Researcher: The site on this DUF4240 domain-containing protein from Thermoactinomycetaceae mixes acidic side chains with hydrophobic ones. How does an antibody Fv cover the greasy patches while accommodating the charges beside them?

Target: MLAEWLITEYEQNGHLAAEGEVYLPVSAIHEFVKDCVDLNIAIIGLDYVLKQDENFYIRLNSLDCSEILASFTDWNSLVEYCNHIVLSNIEGEQTSENMEYFIPIMIEEFNWRISHLL

Starting Fv: VH: QVQLVQSGAEVKKPGSSVKVSCKASGGTYISKLISWVRQAPGQGLEWMGGIIDTYGTPNYAQKFQGRVTITADESTSTAYMELSSLRSEDTAVYYCARVLRRSRGFYLDFYYVIAIWGQGTTVTVSS VL: QSALTQPASVSASPGQSITISCTGTSSDVGYGNYVSWYQQHPGKAPKLLIFDVWFRVSGVSHRFSGSKSGNTASLTISGLQAEDEADYYCSSYTSDRKTVFGTGTKVTVL

Modeller: The structures and binding effects here are all predictions, not experimental findings. Numbering is sequential along each chain. HC and LC mark the antibody's heavy and light chains, and residues without a chain label belong to the target.

Researcher: LC R56, in CDR-L2, lies against Y57 and hydrogen-bonds to the backbones of F56 and I58. Would LC R56I beat the starting design?

Modeller: Probably not; it is predicted to fall short. Isoleucine keeps the Y57 contact and the backbone pairing with I58, but loses the F56 bond, probably because its side chain has no hydrogen-bond donor. New contacts elsewhere don't compensate.

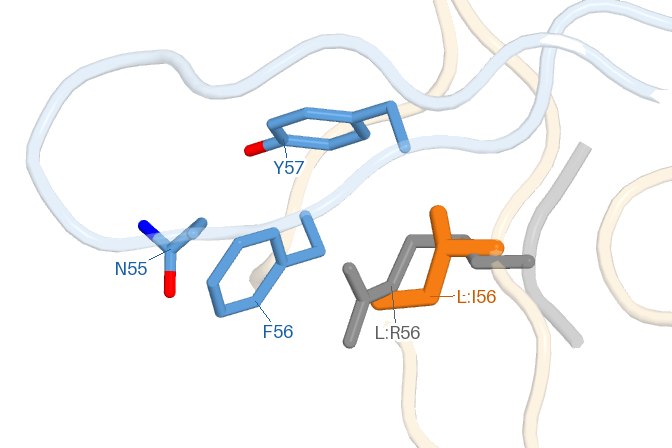
LC R56I near N55, F56 and Y57, with the old side chain gray, the new one orange and target residues blue. In every panel, a dashed line is a polar contact in that particular model; a bond that most other predictions lack is treated as absent in the text.

Researcher: HC L108, in CDR-H3, rests against I107, N111 and S115. How does HC L108N look?

Modeller: Poor; predicted binding deteriorates. The mutant cannot be placed reliably, so its contacts are unknown. A polar amide plausibly makes a poor cover for I107.

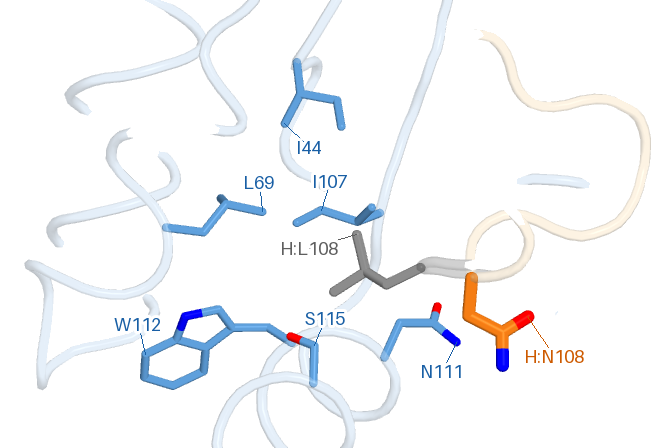
HC L108N with I44, L69, I107, N111, W112 and S115.

Researcher: HC T54 in CDR-H2 touches E67, while HC R102 and HC R104 in CDR-H3 form salt bridges with D47 and E21. Is HC T54S/R102E/R104S an improvement?

Modeller: No, a large predicted step backward, with no trustworthy pose. Removing both arginines may leave those acids without partners, but no single substitution can be blamed.

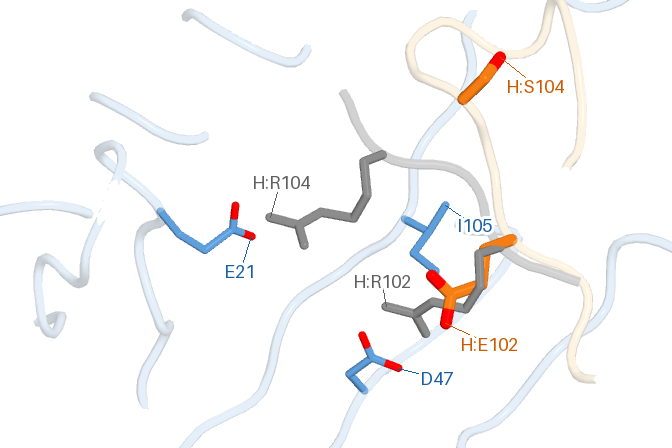
HC R102E/R104S laid onto the earlier design's pose, with E21, D47 and I105.

Researcher: HC Y29 in CDR-H1 has no stable contact, HC S103 grazes I105, and LC F55 in CDR-L2 lies against E21, I58 and I103. Which way does binding move with HC Y29N/S103A plus LC F55R?

Modeller: Upward in the predictions, making this the best design so far. HC N29 hydrogen-bonds to E67, and HC A103 still only brushes I105. LC R55 forms salt bridges with E21 and D47 while staying against I58. Arginine's long stem and charged tip seem suited to this mixed patch, though its contribution isn't isolated.

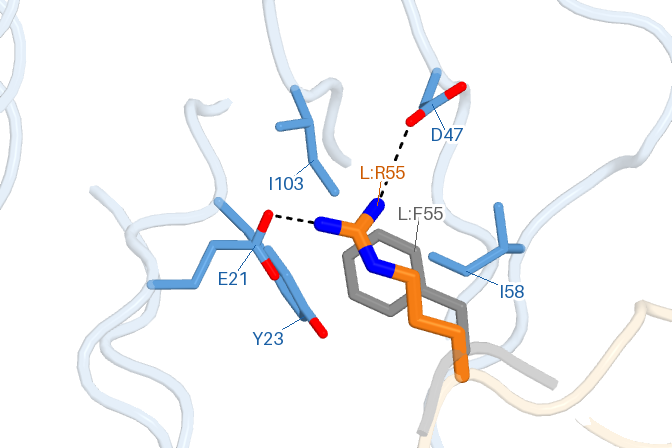
LC F55R with E21, Y23, D47, I58 and I103.

Researcher: In that design, LC S58 touches R59 and pairs backbone to backbone with I58. Would adding LC S58E beat it?

Modeller: Most likely, yes: predicted binding improves, and the substitution is carried forward. Glutamate preserves the backbone bond, reaches L50 and forms a salt bridge with R59. Matching that local positive charge probably explains the gain.

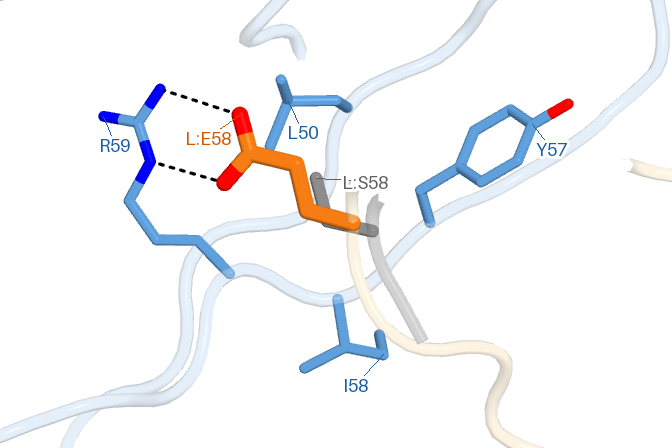
LC S58E with L50, Y57, I58 and R59.

Researcher: In CDR-H3, HC L100 touches L60, HC R102 pairs with D47, and HC F110 meets S66. How does HC L100K/R102E/F110W look?

Modeller: Promising; computed binding improves, so this becomes the best design so far. HC K100 forms a salt bridge with D47 and a hydrogen bond with S62. HC W110 spreads over I44, S66 and I105, although HC L108 loses S115 and LC F51 loses L60. HC E102 puts a like charge near D47, perhaps tolerable because HC K100 and LC R55 now attend to that acid. The gain belongs to the combination.

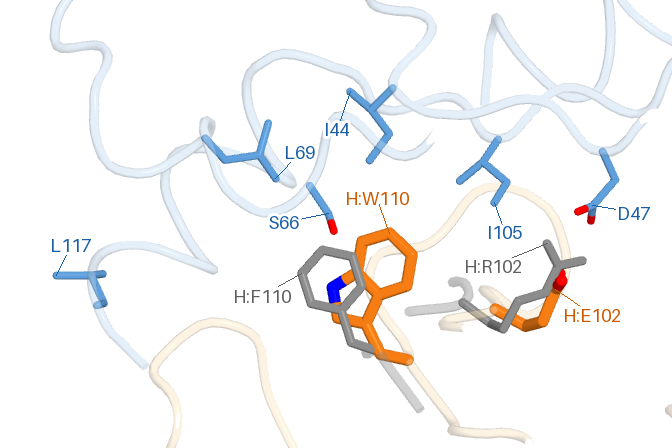
HC R102E/F110W with I44, D47, S66, L69, I105 and L117.

Researcher: HC R101 now forms salt bridges with D64 and E67 and hydrogen-bonds to S66. LC W54 touches E19, and LC R56 holds F56, Y57 and I58. Does HC R101H plus LC W54D/R56Q improve on the best design so far?

Modeller: No, it is predicted to be much worse. The pose shifts. HC H101 hydrogen-bonds with D64 and S66 but makes no salt bridge, LC D54 has no lasting contact, and LC Q56 loses the F56 bond. Those losses may add up, and aspartate could also be repelled by E19.

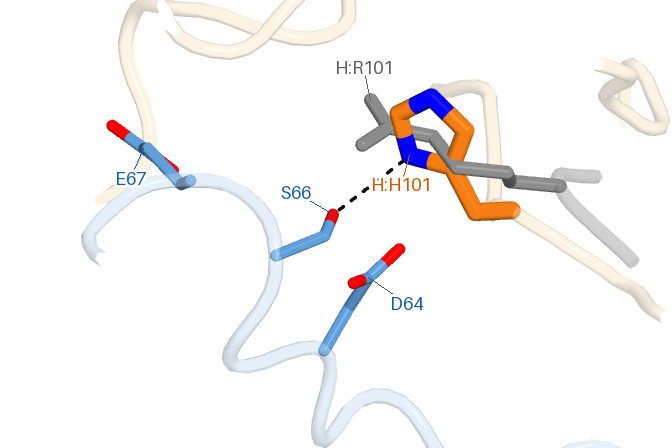
HC R101H with D64, S66 and E67.

Researcher: LC F51, in the framework, sits against I58. In which direction does LC F51W take binding?

Modeller: Neither; the prediction is about level, so phenylalanine stays. Tryptophan touches L60 as well as I58, but the larger ring apparently adds little.

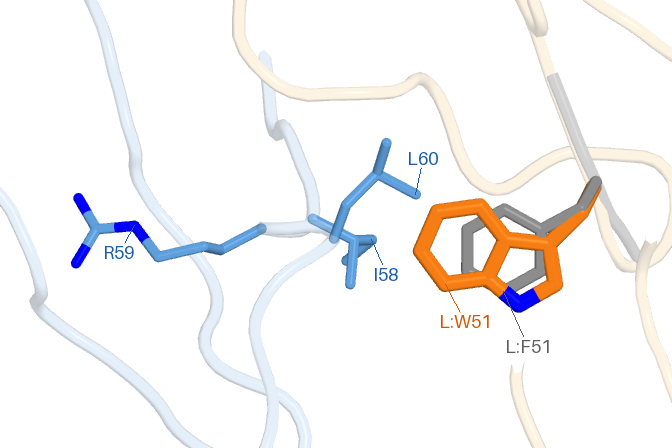
LC F51W with I58, R59 and L60.

Researcher: Take HC R101 at D64, S66 and E67, LC F51 at I58, and LC W54 at E19. Would HC R101L plus LC F51M/W54L beat the best design so far?

Modeller: Probably not; they come out even, and the mutant isn't kept. The pose shifts, with HC L101 nestling against I44, D64, S66 and I105. Both LC positions keep their partners, and HC Y112 gains a hydrogen bond to S66. New packing may offset the lost salt bridges.

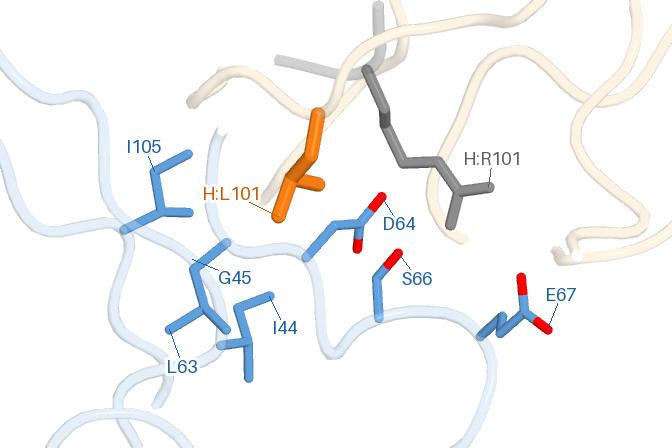
HC R101L with I44, G45, L63, D64, S66, E67 and I105.

Researcher: HC I116, at the end of CDR-H3, only skims L60. How does HC I116F look?

Modeller: Unremarkable, with predicted binding essentially unchanged, so isoleucine stays. The ring settles against L60, as do HC K100, LC L48 and LC F51. Those added contacts don't explain the flat result.

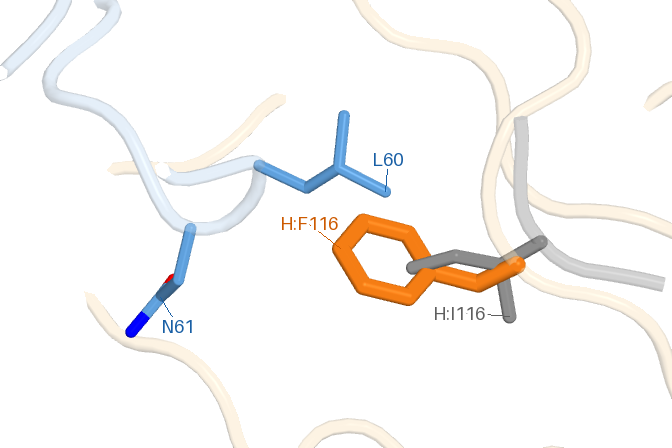
HC I116F with L60 and N61.

Researcher: HC F106, in CDR-H3, now lies against E4 and I7 on a target helix. Is HC F106Y an improvement?

Modeller: No, roughly equal in the predictions, and it isn't adopted. Tyrosine also reaches A3 and M106, but its hydroxyl gains no hydrogen bond. Either ring seems to serve.

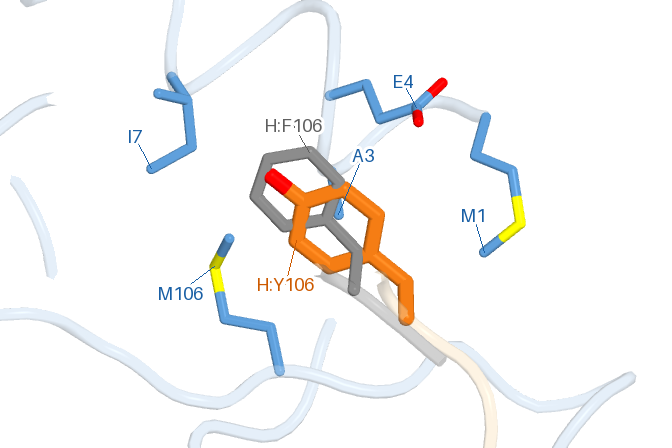
HC F106Y with M1, A3, E4, I7 and M106.

Researcher: HC A115 in CDR-H3 touches L60, LC F51 touches I58, and LC R56 has its bond to F56. Which way does HC A115N plus LC F51W/R56M move binding?

Modeller: Sharply downward, as modelled. HC N115 hardly reaches L60, LC W51 stays on I58, and LC M56 loses the F56 bond. Since LC F51W is neutral alone, suspicion falls on that lost bond and on the polar amide beside L60.

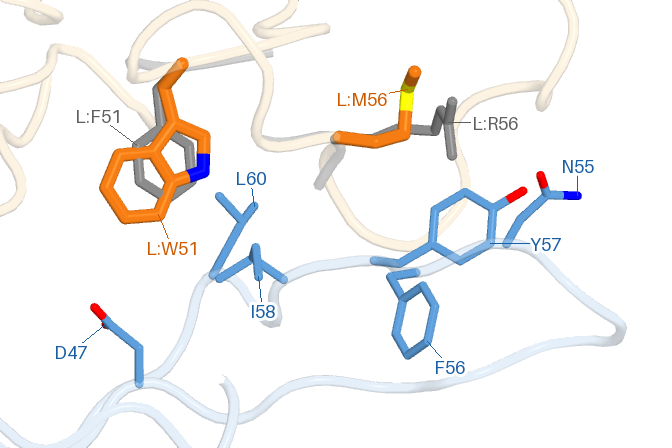
LC F51W/R56M with D47, N55, F56, Y57, I58 and L60.

Researcher: HC Y107, in CDR-H3, makes only glancing contact with M1, M106 and N111. Would HC Y107Q beat the best design so far?

Modeller: Probably not; they are predicted to be even, so tyrosine remains. Glutamine makes no persistent contact, which suggests that this position contributes little.

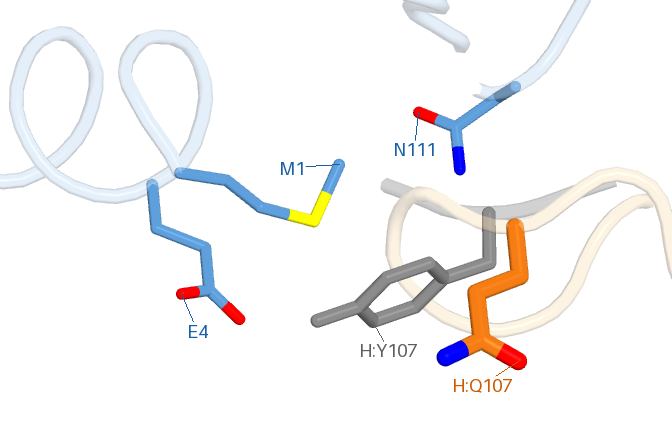
HC Y107Q with M1, E4 and N111.

Researcher: HC R101 pairs with D64 and E67, HC A115 meets L60, and LC R56 bonds to F56. How does HC R101E/A115M plus LC R56P look?

Modeller: Very poor; predicted binding drops steeply. HC E101 keeps the S66 hydrogen bond but trades its salt bridges for a like charge near D64. HC M115 still touches L60, LC P56 loses the F56 bond, and HC K100 lets go of S62. Repulsion and lost bonds are plausible causes that can't be separated here.

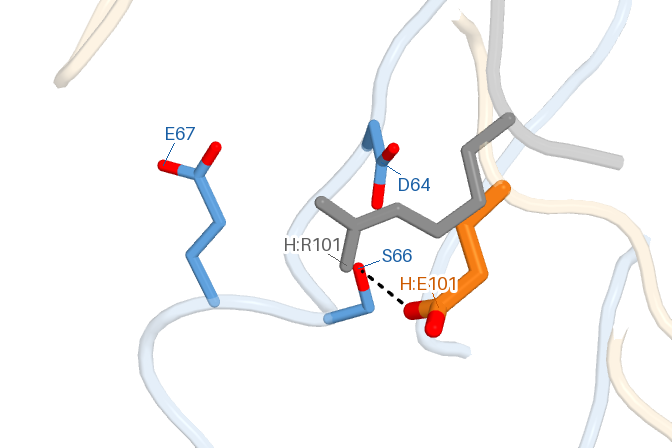
HC R101E with D64, S66 and E67.

Researcher: Which design comes out best overall?

Modeller: The one carrying HC Y29N/L100K/R102E/S103A/F110W and LC F55R/S58E. It is predicted to bind far better than the start, with a confidently modelled interface.

Final Fv: VH: QVQLVQSGAEVKKPGSSVKVSCKASGGTNISKLISWVRQAPGQGLEWMGGIIDTYGTPNYAQKFQGRVTITADESTSTAYMELSSLRSEDTAVYYCARVKREARGFYLDWYYVIAIWGQGTTVTVSS VL: QSALTQPASVSASPGQSITISCTGTSSDVGYGNYVSWYQQHPGKAPKLLIFDVWRRVEGVSHRFSGSKSGNTASLTISGLQAEDEADYYCSSYTSDRKTVFGTGTKVTVL

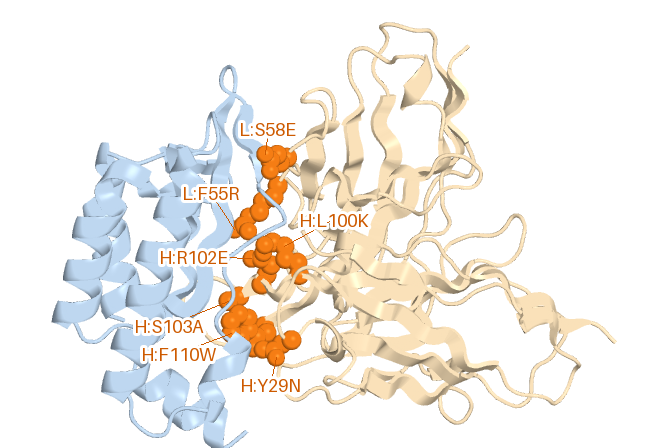
The final complex, with the target pale blue, the binder pale orange and side chains that differ from the start as orange spheres.

Researcher: So what does this target want from a binder?

Modeller: The predictions favor an interface carried by CDR-L2 and CDR-H3, with charges matched locally. In CDR-L2, that means arginine at LC 55 for E21 and D47, glutamate at LC 58 for R59, and backbone pairing with I58. It also means arginine at LC 56: every mutant replacing it loses the F56 bond and fares worse, though only isoleucine is tested alone.

In CDR-H3, the favored combination has lysine at HC 100 for D47, tryptophan at HC 110 over I44 and I105, leucine at HC 108 against I107, and an aromatic ring at HC 106. Arginine at HC 101 suits D64 and E67, though a mutant with leucine there holds level.

Larger rings at LC 51 or HC 116 bring no predicted gain. The models argue against asparagine at HC 108 and, less certainly, against a polar residue at HC 115 or an acid facing the target's acids with no positive partner nearby.